# Shaping a nanobody against a Neisseria DUF3019 protein

A histidine flanked by two tryptophans, all in a helical stretch, marked the binding site on the DUF3019 domain-containing protein of Neisseria shayeganii. The structures and binding outcomes described here were predictions, with no laboratory measurements behind them.

Target sequence: MNRQAVLSTVLLCCTTPLAHALDERDQGEYVVLNTEERPTAMQMRFFLSGAQWMMDGRQAPQAWRPVCRAEGPCRLIDADENDILAWKAVLPWHWQPLAFSCIKNQSMAFCRVTHSQDPNRRAYWMFALLNQPAQAIPLNRLR

Starting nanobody: QVQLQESGGGLVQAGGSLRLSCAASGNTSGDRSVGWYRQAPGKEREFVAAIIRVTLIYYADSVKGRFTISRDNAKNTVYLQMNSLKPEDTAVYYCASGVKGYWGQGTQVTVSS

Backbone model:
């Protein structure tokens, strides 16, 4: 069955914006915001060692402590598309067109959020994963 | 809890402009995500524009270039500037919080031809 409709359908469906993984620009220090979107004392620092994402944490102004490294229960790996779709499902409709790129473990995800209309602007969220549905927690970048 | 109130709607001729406001009440002093939506009679509510905190701004294709969303954090208010209005922009306009949504009461916009 060689049909023009099949070829036309393939051509009409071939465009998808490219999403890219977290990169060196996403390294930094972040503060957790409360439900009123005000800074708390809880801070996280994300950085790369080779290809492996690492996390330090603190309650400011205390010193940074290691939390997630290449070994151990907190190890951060790339989230896949199904993870991201599930987390977005609990967000309002206007969040659905946003592009998410995330790293995760069993308890949390760290996500960069962008939109194609201004792709150089980056926002950041954490998802708390221990409860269902996942809870979106906004982050502000400090440096 | 944040409460949202829309204002600024009215009757305007095609080609005209209106500025809608979404005022947040309650104790908010930080950035908030707000989505604007609209619903014409007999139609489903549709997305118009969003501001995610102050970092990300984006629009539905049907309004991009004509509508501008902005934020005044000192007043806890998000604005929707609507220019070059068309009769098909006639709807009740709602704002919603960026987290699982409280909706405002809505403000009517009527664009006469």
């Amino acid at each position: 069955m060689n049909r023009q409709a099949v070829l036309s359908t393939v051509l009409l469906c071939c465009t998808t914006p490219l999403a890219h993984a977290l990169d060196e620009r996403d390294q930094g220090e972040y503060v957790v915001l409360n439900t009123e979107e005000r800074p708390t004392a809880m801070q996280m620092r994300f950085f790369l060692s080779g290809a492996q994402w690492m996390m330090d944490g603190r309650q400011a102004p205390q010193a940074w402590r290691p939390v997630c490294r290449a070994e151990g229960p907190c190890r951060l790996i790339d989230a896949d598309e199904n993870d991201i779709l599930a987390w977005k499902a609990v967000l309002p409709w206007h969040w659905q067109p946003l592009a998410f790129s995330c790293i995760k473990n069993q308890s949390m995800a760290f996500c960069r959020v962008t939109h194609s209309q201004d792709p150089n602007r980056r926002a950041y969220w954490m998802f708390a994963l221990l409860n269902q549905p996942a809870q979106a927690i906004p982050l502000n970048r400090l440096r | 809890q944040v409460q949202l109130q829309e204002s600024g709607g009215g009757l305007v001729q095609a080609g005209g402009s209106l500025r809608l406001s979404c005022a947040a009440s309650g104790n908010t002093s930080g950035d908030r995500s707000v989505g604007w939506y609209r619903q014409a009679p007999g139609k489903e509510r549709e997305f118009v524009a969003a501001i995610i905190r102050v970092t990300l701004i984006y629009y539905a294709d049907s309004v991009k270039g004509r509508f501008t969303i902005s934020r005044d954090n000192a007043k806890n208010t998000v604005y929707l500037q609507m220019n070059s209005l068309k009769p098909e922009d006639t709807a009740v306009y709602y704002c919603a919080s960026g987290v699982k949504g409280y909706w405002g009461q809505g403000t009517q916009v009527t664009v006469s031809s």

Numbering ran sequentially along each chain, not by an antibody scheme. The nanobody met target W93, H94 and W95 and their surroundings with its framework and its three binding loops, CDR1 to CDR3. Each mutant was built from and compared with the current lead, initially the starting nanobody.

## 1. S33E

Binder S33, in CDR1, only grazed target E37, W95 and W125. With glutamate there, predicted affinity fell steeply. No reliable complex emerged; a longer, negative side chain may have crowded the tryptophans or repelled E37.

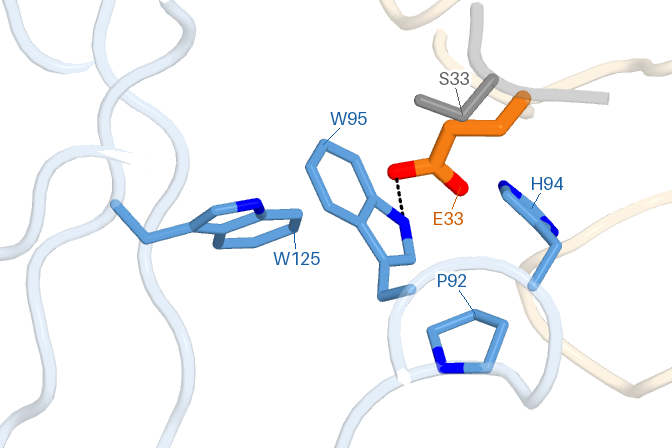
S33E near target H94, W95 and W125, with the old side chain gray, the new one orange and target residues blue. Throughout, dashed lines are the polar contacts of just the one model drawn; only those that persist from model to model count as bonds in the text.

## 2. I52T and K100R

Binder I52, in CDR2, rested against target W95 and L98, while K100, in CDR3, had no consistent partner. The mutant badly underperformed in silico and could not be placed with confidence. Threonine perhaps covered the hydrophobic patch poorly, though K100R could also have contributed.

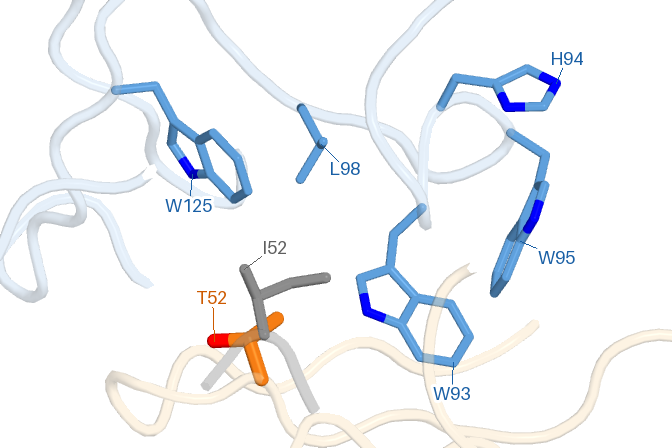
I52T beside target H94, W95 and L98.

## 3. I52V and Y58T

This mutant shortened both I52 and its CDR2 neighbor Y58, which lay against target H94, P97, L98 and H115 and hydrogen-bonded to the H94 backbone. The pair was predicted to diminish binding greatly. The binding mode became uncertain, plausibly because both substitutions removed nonpolar surface near target L98.

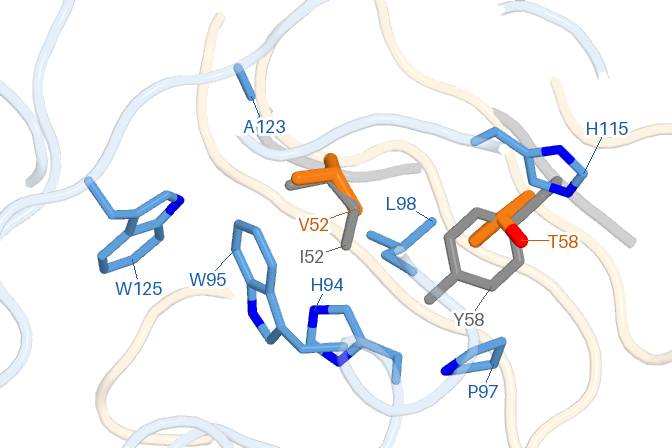
I52V and Y58T among target H94, W95, P97, L98 and H115.

## 4. R53F and Y58L

Y58 changed alongside binder R53, a CDR2 residue that leaned on target W125 and P138 and hydrogen-bonded to N140 and the L139 backbone. Predicted affinity dropped sharply, and no dependable structure resulted. Neither new side chain could form hydrogen bonds, a possible cause.

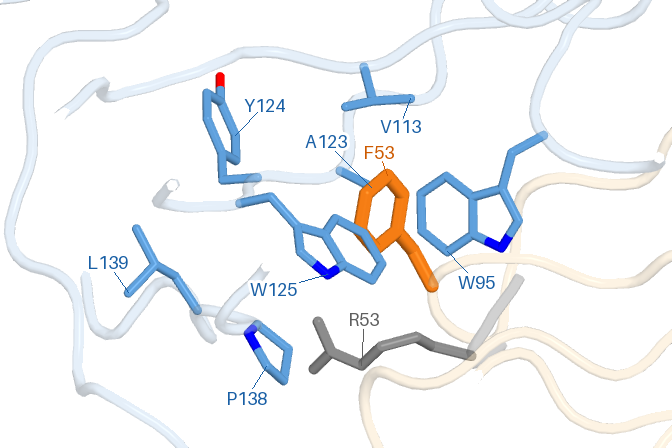
R53F, laid onto the earlier design's pose, near target W125, P138 and L139.

## 5. T55Y and K100F

Aromatic rings replaced binder T55, in CDR2, which brushed target R121, R122 and A123, and the unengaged K100. Together they were predicted to be very harmful. The complex was too uncertain to interpret, and the sparse original contacts did not explain the loss.

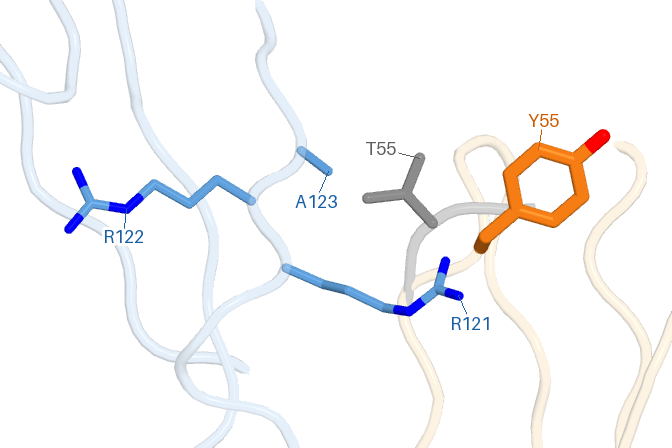
T55Y next to target R121, R122 and A123.

## 6. N27K and A50N

Binder N27, in CDR1, hydrogen-bonded to target R38, and A50, in CDR2, sat against target H94. In silico, this mutant underperformed the current lead by a wide margin. It found no convincing placement. Lysine may have repelled R38, or asparagine may have lacked room beside H94.

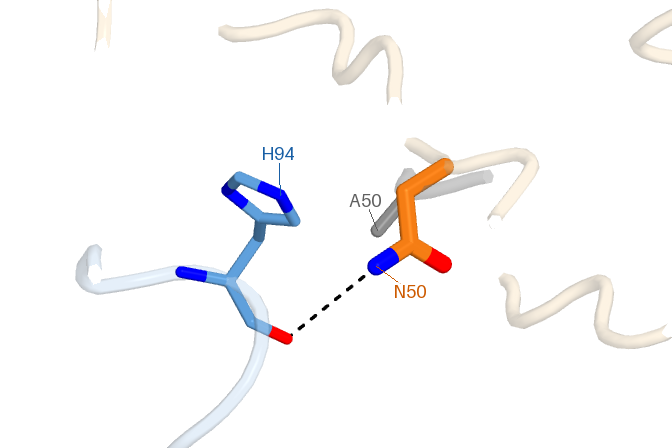
A50N facing target H94.

## 7. Y58F

This substitution removed only the hydroxyl of binder Y58, the group that bonded to the backbone of target H94. Predicted affinity fell heavily, leaving no trustworthy pose. Since the ring remained and nothing else changed, that hydrogen bond was probably an important anchor.

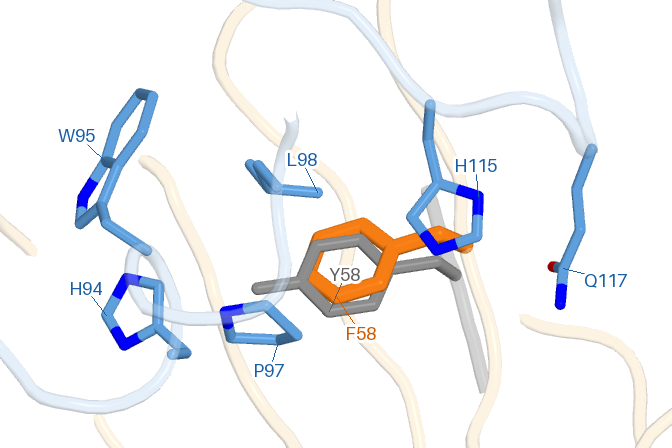
Y58F amid target H94, P97, L98 and H115.

## 8. R32Y and Y58F

Here Y58F accompanied a change at binder R32, in CDR1, which touched target E37 and bonded to it through its own backbone. The combination was predicted to diminish binding severely. No clear arrangement appeared. The missing hydroxyl could have sufficed, so the effect of R32Y remained unknown.

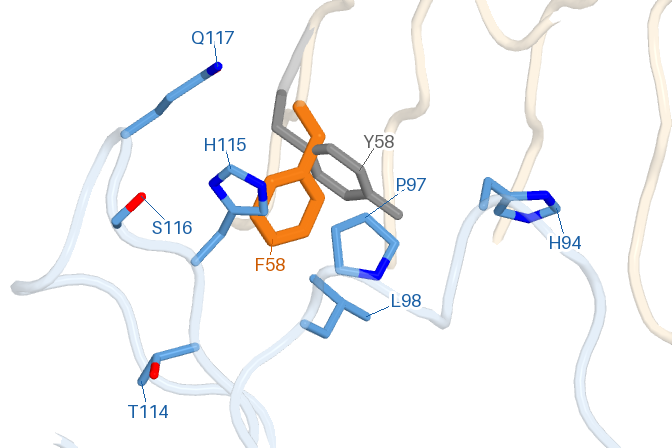
Y58F, laid onto the earlier design's pose, with target H94, P97, L98 and H115.

## 9. L56P and Y58W

Binder L56, in CDR2, nestled against target V113, T114, R121 and A123; it became proline as Y58 became tryptophan. The mutant strongly underperformed in silico, and its contacts could not be assigned. Proline may have distorted the loop, while tryptophan lacked the hydroxyl that had reached target H94.

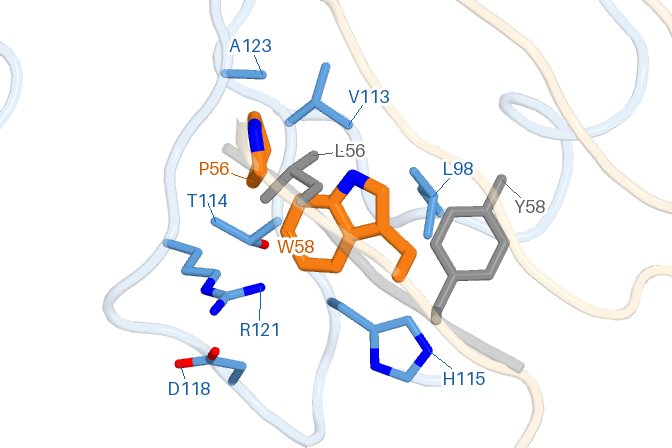
L56P and Y58W near target L98, V113, H115, R121 and A123.

## 10. R53Y

Binder R53 changed alone, placing a phenol where arginine had met target W125, P138, L139 and N140. This was predicted to be highly harmful. No credible complex formed, suggesting that a ring could not replace arginine's reach, charge or hydrogen bonding.

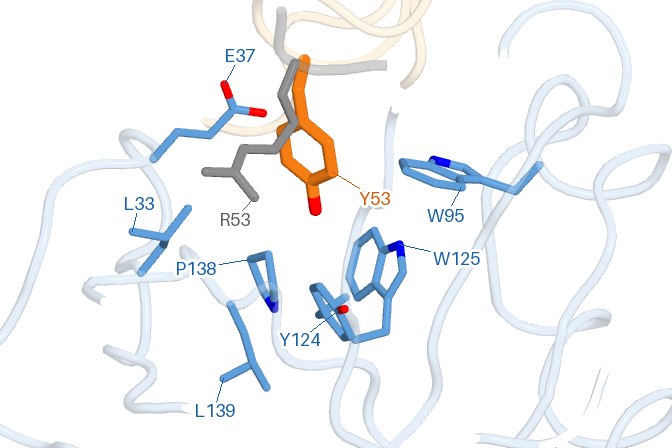
R53Y among target E37, W95, W125, P138 and L139.

## 11. R32N and I52L

Binder R32, against target E37, became asparagine, and I52, against target W95 and L98, became leucine. Predicted affinity rose substantially, and this mutant became the current lead, carrying both substitutions forward.

N32 kept the backbone hydrogen bond and packing with E37, so neither required a positive charge. L52 now lay against target H94 and W95. Leucine branches farther from the backbone than isoleucine and may have fitted those rings better, but neither substitution was tested alone.

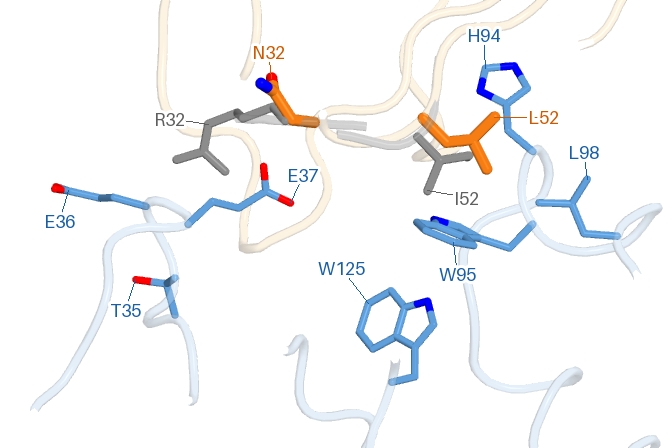
R32N and I52L with target E37, H94, W95 and L98.

## 12. D31R

In the current lead, binder D31, in CDR1, touched target P92, hydrogen-bonded to W95 and made a backbone bond to E37, whose negative charge lay close to its own. Reversing the charge was predicted to diminish binding markedly.

R31 only skimmed E37. Binder G30 and G98 lost their backbone bonds to target T35 and W93, respectively, and binder S33 lost its packing on H94. Aspartate's short reach and bond to W95 apparently outweighed any repulsion.

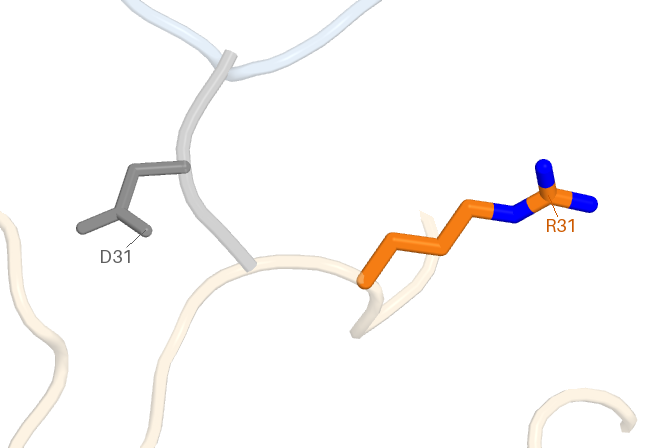
D31R, with the old binder laid onto the new pose.

## 13. N32S and L56A

Smaller residues replaced binder N32, beside target E37, and L56, against target V113, R121 and A123. A large fall in predicted affinity followed, with no well-defined pose. Alanine may have left a hydrophobic gap, although serine's share could not be separated.

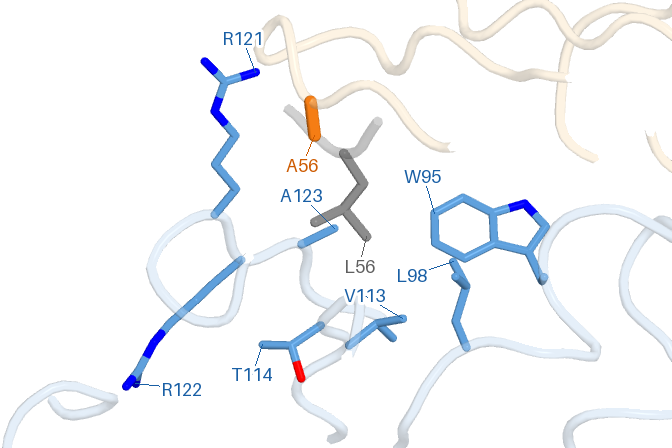
L56A near target L98, V113, R121 and A123.

## 14. L56F and Y59T

This time binder L56 grew, while Y59, whose backbone bonded to target Q117, shrank. The pair was predicted to be very harmful.

F56 retained leucine's partners and added target L98, T114 and H115. T59 kept the backbone bond and added a side-chain bond to Q117, though binder K64 lost its contact there. These contacts did not readily explain the loss; a busier interface was no guarantee of improvement.

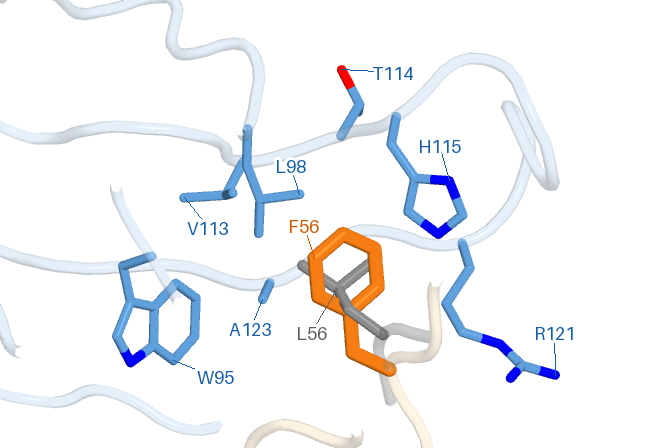
L56F against target L98, V113, T114, H115, R121 and A123.

## 15. T55Q

In the current lead, binder T55 bonded through its backbone to target R121. Glutamine was predicted to boost binding greatly, and the substitution was kept.

Q55 itself scarcely reached R121, but neighboring binder V54 gained a backbone bond to it. Removing threonine's branch near the backbone may have let the loop settle more favorably, an indirect benefit.

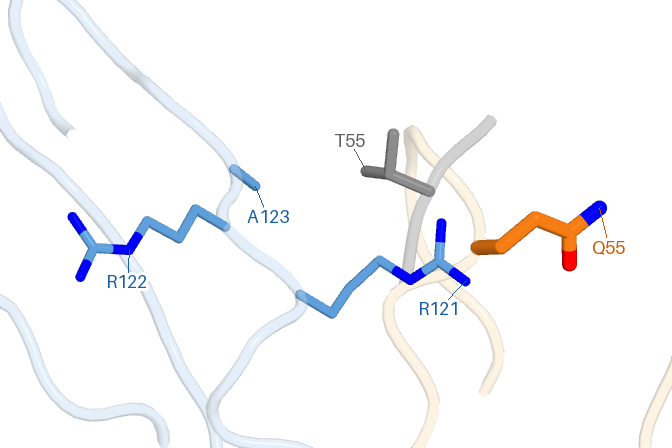
T55Q alongside target R121, R122 and A123.

## 16. D31G and Y58N

Binder D31 still touched target P92 and bonded to W95, while Y58 bonded to the target H94 backbone and rested on P97, L98 and H115. The mutant substantially underperformed the Q55-bearing current lead in silico.

The nanobody shifted. G31 had no stable contact, and N58 kept the hydrogen bond without the packing. Binder S33 gained bonds to target E37 and binder F47 met H94, but binder G30 and N32 lost their bonds to T35 and E37. Losing the ring, the aspartate or both probably unsettled the interface.

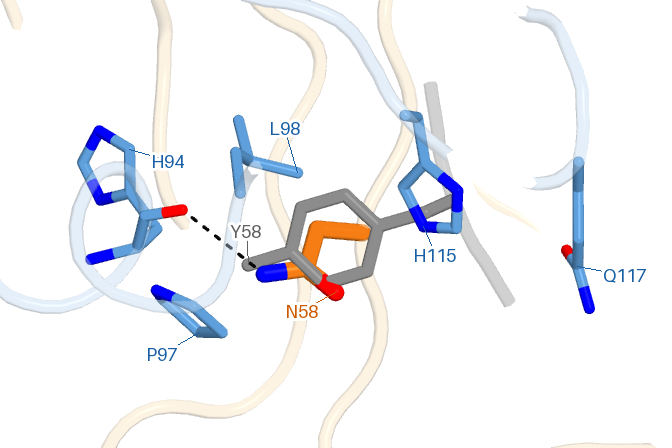
Y58N beside target H94, P97, L98 and H115.

## What this target wants from a binder

The best design came from mutant 15. It carried R32N, I52L and T55Q and far outperformed the starting nanobody in silico.

Final nanobody: QVQLQESGGGLVQAGGSLRLSCAASGNTSGDNSVGWYRQAPGKEREFVAAILRVQLIYYADSVKGRFTISRDNAKNTVYLQMNSLKPEDTAVYYCASGVKGYWGQGTQVTVSS

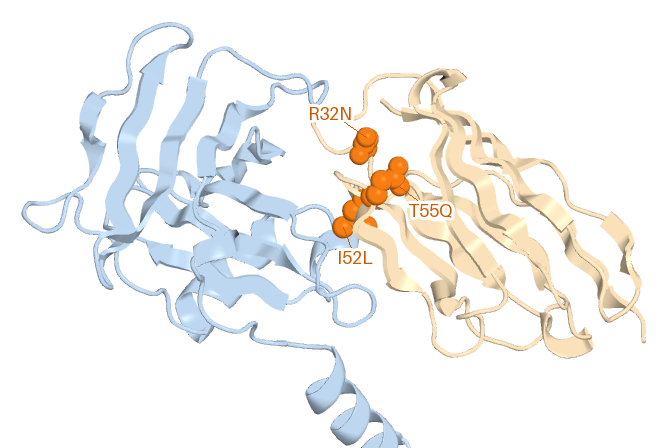
The final complex, with the target pale blue, the binder pale orange and the side chains of R32N, I52L and T55Q as orange spheres.

The predictions favored enclosing target W93, H94 and W95. Framework Y37 and W103 and the CDR3 backbone held W93, small S33 and A50 lay against H94, and hydrophobic L52 spanned H94 and W95. Binder position 58 favored tyrosine, supplying both a ring and a hydroxyl. Position 53 favored arginine, which in the final model formed a salt bridge with target E37, lay against W95, W125 and P138, and bonded to the Y124 and L139 backbones. The preferred binder also had aspartate at 31, asparagine at 32, glutamine at 55 and leucine at 56.

Single substitutions argued against glutamate at binder position 33, arginine at 31, tyrosine at 53 and removal of the Y58 hydroxyl. More tentatively, since the evidence came from paired substitutions, the predictions disfavored shrinking position 52, enlarging position 50 or resizing position 56.